The target was a DUF6578 domain-containing protein from Curtobacterium, possibly a single domain of it.

Target sequence: MAEADDLMKVWVPRWYLEDAGLEFAKGQNVSWLVLPANAEWYKDMLGADAPTWEIDSVASDSSKMVPISGAIGDIWAIAPKFSENPVRSAVDRWPSGASAQRLDDTSNIQNLDISIHVTGFVVEVEIDS

Starting minibinder sequence: MSENLRYLKRALIRMIKVMSKGDEEQKKELAELVKEYGDDEEALVKALAKLMKKIVERKRKSSDDEYAKFKADEFSWELEKFLKRYEEQ

A model of the two together, with the target as the first chain:
Amino acid sequence: MAEADDLMKVWVPRWYLEDAGLEFAKGQNVSWLVLPANAEWYKDMLGADAPTWEIDSVASDSSKMVPISGAIGDIWAIAPKFSENPVRSAVDRWPSGASAQRLDDTSNIQNLDISIHVTGFVVEVEIDS
Amino acid sequence: MSENLRYLKRALIRMIKVMSKGDEEQKKELAELVKEYGDDEEALVKALAKLMKKIVERKRKSSDDEYAKFKADEFSWELEKFLKRYEEQ
């Protein structure tokens, strides 16, 4: 039994949640398709809290896709701090840091202080096995 | 290789559709690109990436609307995430 890997941190983009009508709550059992996330992509925004997985928001049919099943733990709404990033591209802005607020479910997003700046969620999934 | 190209194509189409909600001219532009390049995935992906960048620039230059500027940041970051995933292959 692989008890050391019972908790996964999964990025769920807000645009995907809204477009797909995705709804979830702490304690709910879910069955998701996820892909490995590039931790370096999230590092400047989230540091050590960066997710290592992301939901398959585009139905990729990727060979790297992993089905997961488990209970939702903490849900963190993430509001990145974007600023000019001349190293990346003259026109691109880059998130260096973020505000984060905990949610009980996706129906409460509009009640958050950071609501209009939320771009996604770090969702803990406690893997069944 | 084609798996990653298909992934990027699907991501671009979906994000452009989300950003084009309520904009019938942008929806038509997307549909025409898909029709024109549909069998040439590499050419289509290049055209979709250019369209996505154009849409992001329009939102960023919408100086009267801080929400639109924030959405431009969000979608610019998502676009780069998908492009980087493609390049890592």

All structures and effects on binding described here were predicted computationally, and none was measured.

The first variant combined Lys17→Arg, Glu78→Tyr and Lys84→Arg, and predicted affinity increased. In binder helix 4, Glu78 had only rested against target Trp15. Tyr78 kept that contact, packed on target Pro13 and Thr119, and hydrogen-bonded to Trp11 and the Thr119 backbone. A ring with a polar tip plausibly suited this largely nonpolar patch better than a carboxylate. Binder Arg84 exchanged packing on target Trp41 for Trp94 and a salt bridge with Glu40, while position 17 made no steady contact. All three substitutions entered the working design.

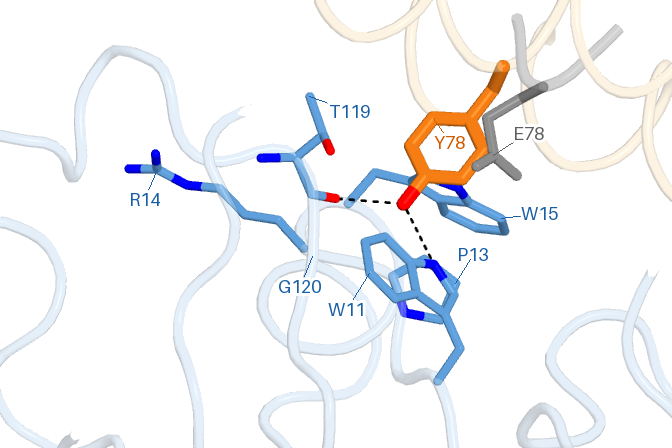
Binder Glu78→Tyr near target Trp11, Pro13, Trp15 and Thr119, with the old side chain gray, the new one orange and target residues blue. Each close-up shows one of several predicted models, with close polar atoms joined by dashes; the description keeps to bonds found in a majority of the models.

With Glu24→Lys and Glu74→Met, predicted affinity fell, and the variant was set aside. Binder position 24, in helix 2, had no steady target contact either way. Met74, in helix 4, packed on target Arg14 and Thr119 as the glutamate had, but lacked its hydrogen bond to the Trp15 backbone. That loss may have outweighed the removal of a negative charge near target Glu18.

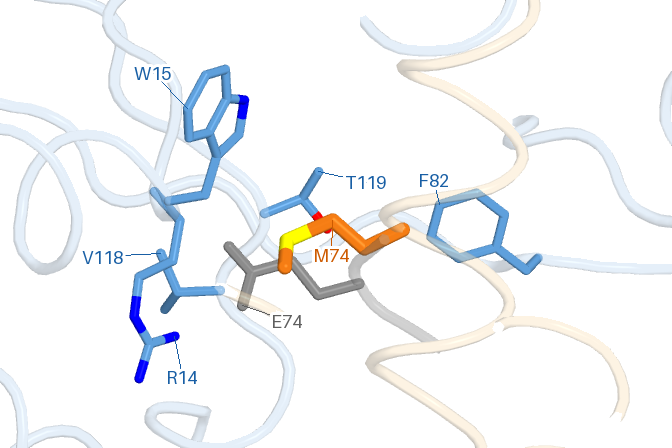
Binder Glu74→Met beside target Arg14, Trp15 and Thr119.

Tyr7→Arg together with Ser62→Lys was predicted to destabilize the complex. In binder helix 1, Tyr7 had lain against target Leu35, Val58 and Ser60 and hydrogen-bonded to Glu54. Arg7 only grazed these residues in this model, so the ring's contacts went unreplaced. Binder loop position 62 made no steady contact before or after. Neither substitution was kept.

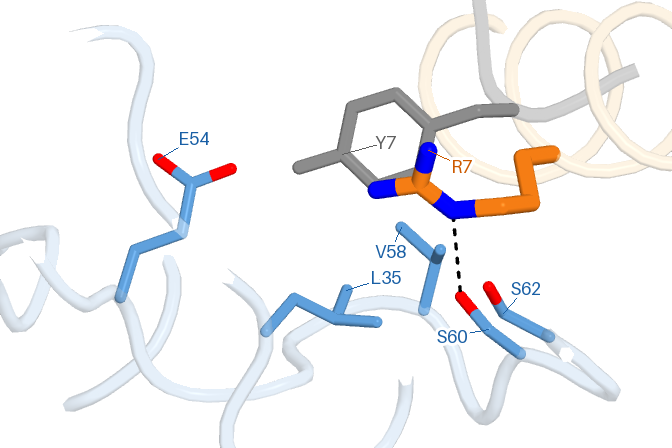
Binder Tyr7→Arg among target Leu35, Glu54, Val58 and Ser60.

Predicted affinity dropped sharply for Met15→Asn, Asp73→Trp and Trp77→Leu, and the binder could no longer be placed reliably. Trp77, in helix 4, had nestled among target Trp11, Trp41, Met45, Pro80, Phe82 and Thr119, a hydrophobic pocket that leucine would probably underfill. Binder Met15, in helix 1, had packed on target Trp15, whereas Asp73 had no steady contact in the working design. The individual effects could not be separated, and the variant was discarded.

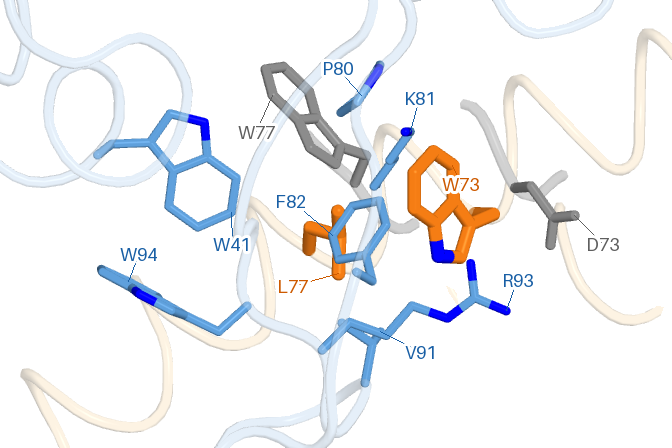
Binder Trp77→Leu and Asp73→Trp, overlaid on the earlier pose near target Trp41, Phe82, Arg93 and Trp94.

The next variant carried Leu5→Ala, Tyr7→Arg, Lys35→Glu and Ser63→Lys, and predicted affinity rose. The pose shifted, and binder Arg7 now formed a salt bridge with target Asp56, packed on Val58 and hydrogen-bonded to Ser60. Binder positions 5, 35 and 63 made no steady contacts. Elsewhere, binder Arg17 took over from Lys21 in pairing with target Asp19, and binder Tyr67 and Phe70 gained packing on target Ile116 and Phe82, respectively. Given its earlier showing, the value of Arg7 appeared to depend on the pose and the accompanying changes. All four substitutions were carried forward.

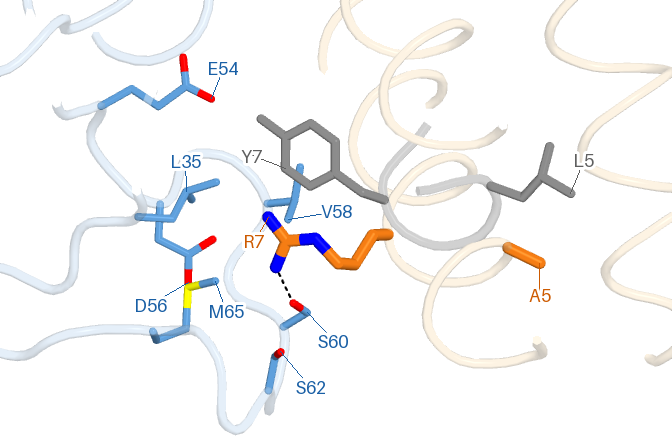
Binder Tyr7→Arg and Leu5→Ala, with target Asp56, Val58 and Ser60.

Arg60→Leu, Glu74→Asp and Gln89→Asp caused a large decrease in predicted affinity and were not retained. In binder helix 3, Arg60 had brushed target Asp92, and Leu60 packed on Ala90 instead. The shorter Asp74 still reached target Thr119, and the binder's terminal residue remained marginally close to target Lys64. Binder Glu80 lost its packing on target Val91, but such modest differences did not explain the size of the drop.

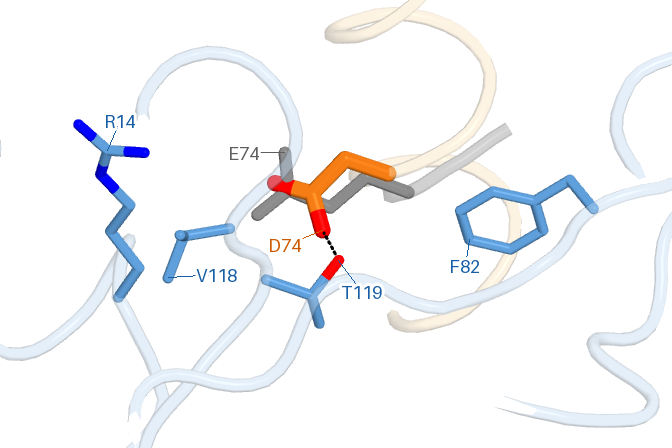
Binder Glu74→Asp near target Arg14, Phe82 and Thr119.

In helix 4, Glu74→Trp, Glu80→Trp and Lys81→Arg were predicted to destabilize the complex strongly. Binder Trp74 reached beyond target Thr119 to Arg14 and Trp15, and Trp80 left target Trp41 to lie on Ala90, Val91 and Trp94. Binder Arg81 preserved the salt bridge with target Glu54 but not the packing on Trp41. In helix 1, Arg7 and Arg10 lost target Val58, and Arg14 lost target Tyr16. The bulky rings may have gained local contact at the expense of the overall fit. The working design was unchanged.

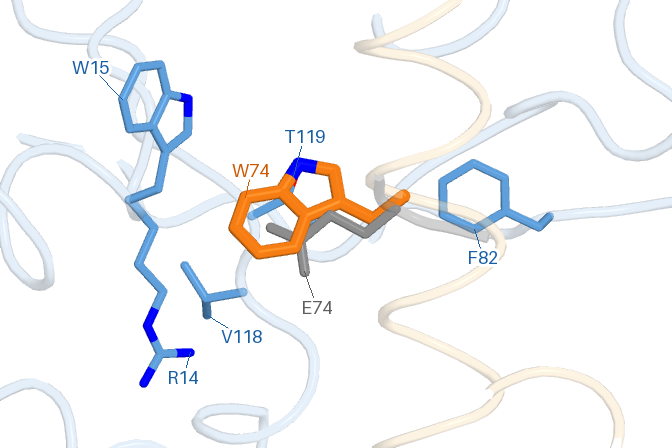
Binder Glu74→Trp against target Arg14, Trp15 and Thr119.

Predicted affinity decreased with Met19→Phe and Gly38→Ala, which were also dropped. Phe19, in binder helix 1, reached target Trp15, which the methionine had not steadily touched, while position 38 in helix 2 made no lasting contact. However, binder Phe75 lost its own packing on target Trp15, and binder Arg7 and Arg10 again came off target Val58. The new ring may have displaced an existing partner of the tryptophan.

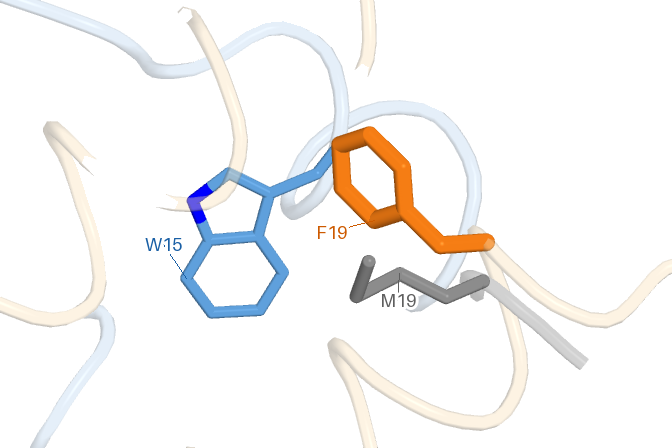
Binder Met19→Phe next to target Trp15.

A variant with Phe75→Tyr, Glu80→Tyr, Lys81→Ala and Arg84→His, all in helix 4, had lower predicted affinity and was not adopted. Binder Tyr75 did not maintain the phenylalanine's contact with target Trp15. Binder Ala81 and His84 still touched target Trp41, but alanine could not form the salt bridge with Glu54. Binder Tyr80 packed on target Trp41, Arg88 and Trp94 and hydrogen-bonded to Arg88, apparently too little to offset the losses.

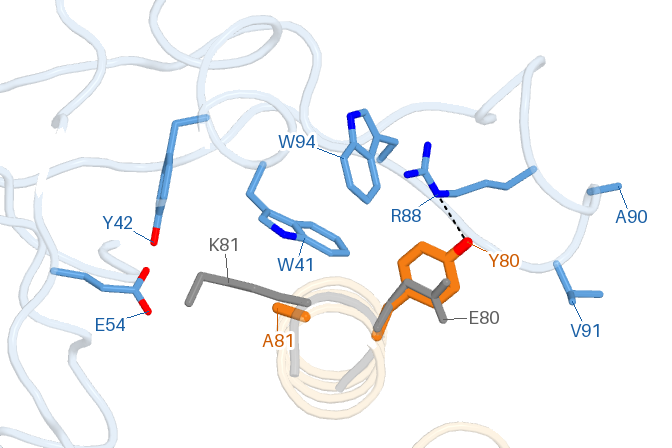
Binder Glu80→Tyr and Lys81→Ala near target Trp41, Glu54, Arg88 and Trp94.

Arg7→Tyr, a reversion, was paired with Ala11→Ile in helix 1, and predicted affinity fell. Binder Tyr7 packed on target Leu35 and Val58 but gave up the salt bridge with Asp56 and the hydrogen bond to Ser60. Binder Ile11 reached target Trp15 and Val58, where alanine had hardly made contact, while binder Phe82 lost Val58. Either the missing polar bonds or crowding by isoleucine could have been responsible. The working design kept Arg7 and Ala11.

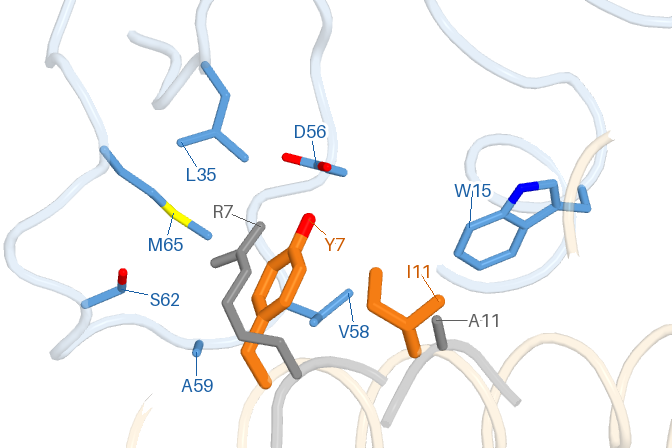
Binder Arg7→Tyr and Ala11→Ile near target Trp15, Leu35, Asp56 and Val58.

For Asp73→Arg and Glu74→Thr, predicted affinity decreased steeply. In the working design, binder Asp73 now packed on target Phe82 and Arg93 and formed a salt bridge with the latter. Arg73 retained only the Phe82 contact, and the charge reversal probably turned attraction into repulsion. Binder Thr74 still packed on target Thr119, but the pairing of binder Arg17 with target Asp19 disappeared. Both substitutions were rejected.

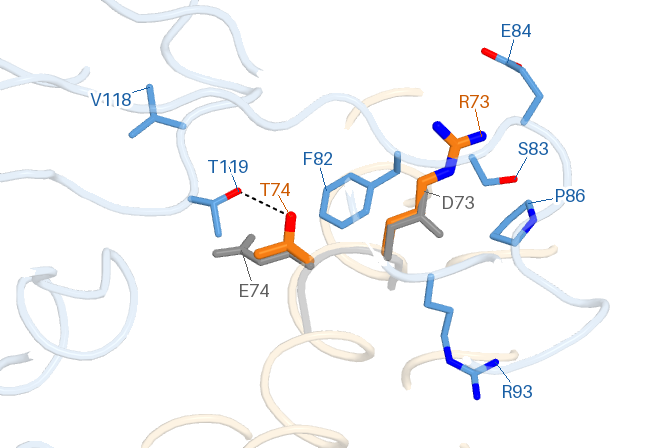
Binder Asp73→Arg and Glu74→Thr near target Phe82, Arg93 and Thr119.

Combining Arg10→Ile, Met15→Arg, Lys81→Glu and Phe82→Met greatly reduced predicted affinity and left the binding orientation uncertain. Binder Arg10 had packed on target Val58 and donated a hydrogen bond to the Ala59 backbone, which an isoleucine side chain cannot do. Binder Met15 and Phe82 had both lain on target Trp15, with Phe82 also touching Val58. Binder Glu81 would have faced target Glu54 with a like charge in place of the lysine's salt bridge. Any of these changes could have contributed, and none was kept.

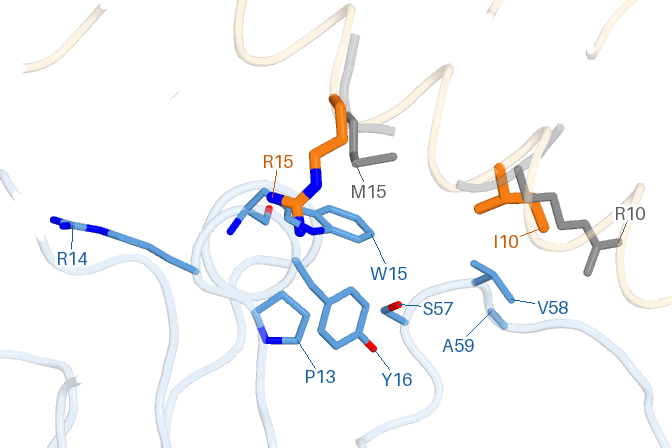
Binder Arg10→Ile and Met15→Arg, overlaid on the earlier pose near target Trp15, Val58 and Ala59.

Glu80→Phe with Lys81→Trp was predicted to destabilize the complex and was set aside. Binder Phe80 packed on target Val91 and Trp94 but left Trp41. Binder Trp81 stayed on target Trp41 without the salt bridge to Glu54. Helix 1 also loosened, as Arg7 and Arg10 lost target Val58 and Arg14 lost target Trp15. Lysine may have suited position 81 because it offered both a nonpolar stem and a charged tip.

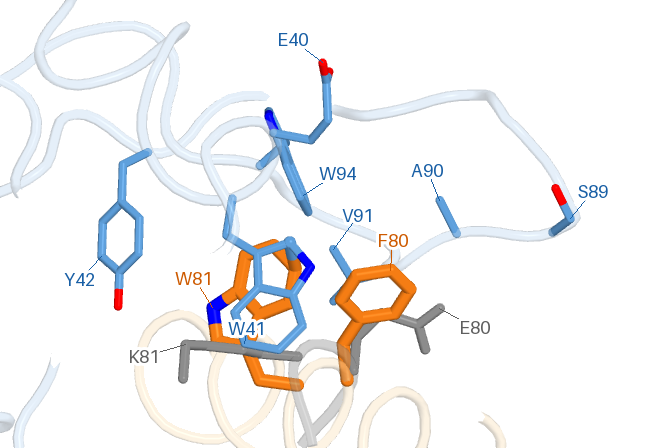
Binder Lys81→Trp and Glu80→Phe beside target Trp41, Val91 and Trp94.

Predicted affinity fell markedly on introducing Glu74→Met and Tyr78→Glu. Binder Met74 packed on target Thr119 much as the glutamate had. Glu78, the starting residue, touched only target Trp15, forfeiting the packing on Pro13 and Thr119 and the hydrogen bonds to Trp11 and the Thr119 backbone. This supported an important role for Tyr78, although Met74 had also appeared in an earlier unfavorable variant. The working design retained Glu74 and Tyr78.

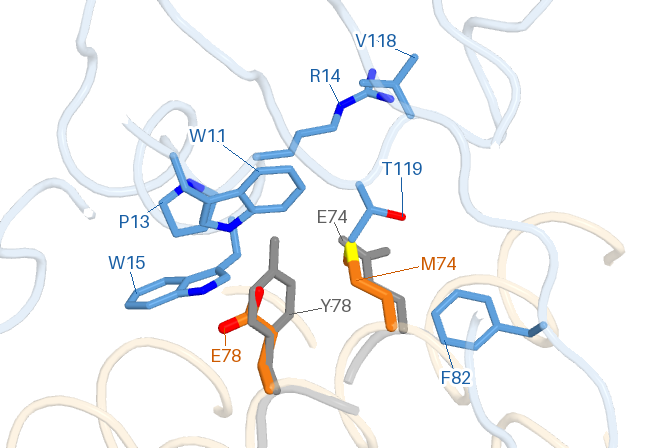
Binder Tyr78→Glu and Glu74→Met near target Trp11, Pro13, Trp15 and Thr119.

The helix 1 substitutions Arg7→Thr and Met15→Ile produced a large fall in predicted affinity and were discarded. Short, uncharged Thr7 scarcely reached target Val58 and Ser60 and lost the salt bridge with Asp56. Binder Ile15 still packed on target Trp15, but binder Arg10 lost Val58. The weaker hold on this target loop was a likely cause, and two β-branched residues may also have suited the helix poorly.

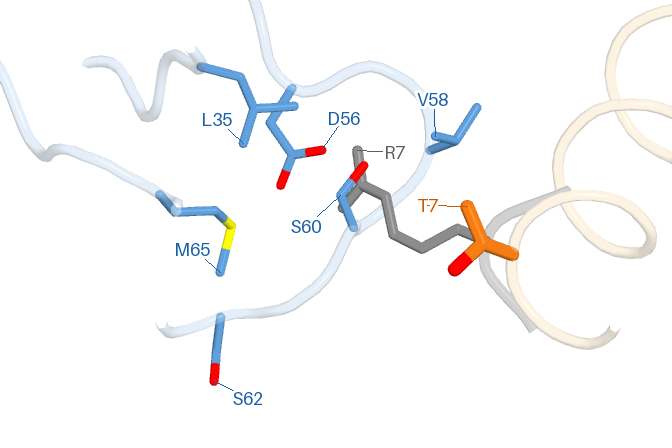
Binder Arg7→Thr near target Asp56, Val58 and Ser60.

With Lys21→Arg and Tyr67→Glu, predicted affinity increased. Lys21, in a binder loop, had grazed target Glu18, and Arg21 made no steady contact. Glu67, in helix 4, packed on target Ile116 as the tyrosine had. The only new proximity, between binder Lys71 and target Arg14, involved like charges, so the contacts did not explain the gain. Both substitutions were kept.

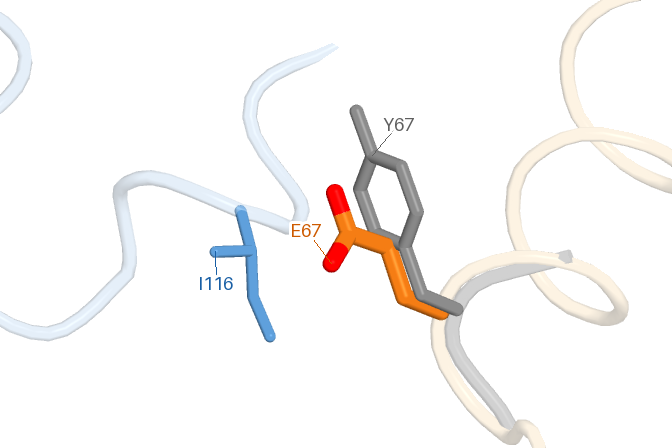
Binder Tyr67→Glu beside target Ile116.

This last variant was the best overall, with a confidently modelled interface and a much higher predicted affinity than the starting design. It carried Leu5→Ala, Tyr7→Arg, Lys17→Arg, Lys21→Arg, Lys35→Glu, Ser63→Lys, Tyr67→Glu, Glu78→Tyr and Lys84→Arg.

Final minibinder sequence: MSENARRLKRALIRMIRVMSRGDEEQKKELAELVEEYGDDEEALVKALAKLMKKIVERKRKSKDDEEAKFKADEFSWYLEKFLRRYEEQ

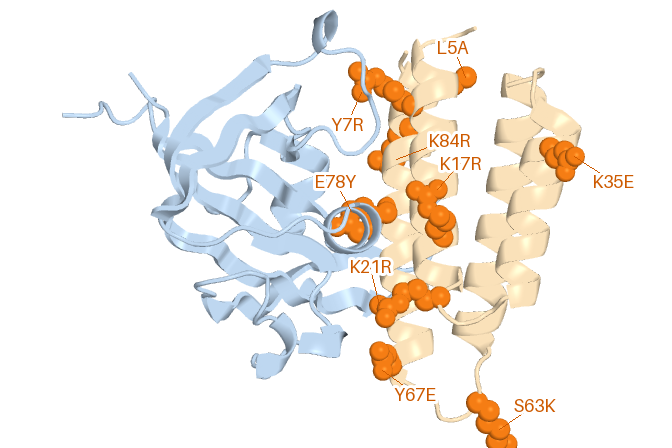
The final complex, with the target pale blue, the binder pale orange and side chains that differ from the start shown as orange spheres.

Overall, the predictions favored a hydrophobic center flanked by matched charges, presented by binder helices 1 and 4, although no substitution was tested alone. Position 77 appeared to need a large aromatic for the pocket lined by target Trp11, Trp41, Met45 and Phe82. At position 78, the models favored tyrosine, which combined packing with hydrogen bonds to target Trp11 and Thr119. Nonpolar binder Met15, Val18, Phe75 and Phe82 covered target Trp15.

Around this center, the favored pairings were binder Asp73 with target Arg93, binder Lys81 and Arg85 with target Glu54, and binder Arg14 and Arg17 with target Asp19. Binder Arg7 and Arg10 lay along target Val58, although the salt bridge from Arg7 to target Asp56 was absent from the final model. Every variant that replaced binder Glu74 lowered predicted affinity, for reasons the contacts did not settle. The predictions argued against reversing the charge at binder position 73 or 81, shortening the side chain at 7, 77 or 78, and adding bulk at 11, 19, 74 or 80, where new contacts came with losses elsewhere.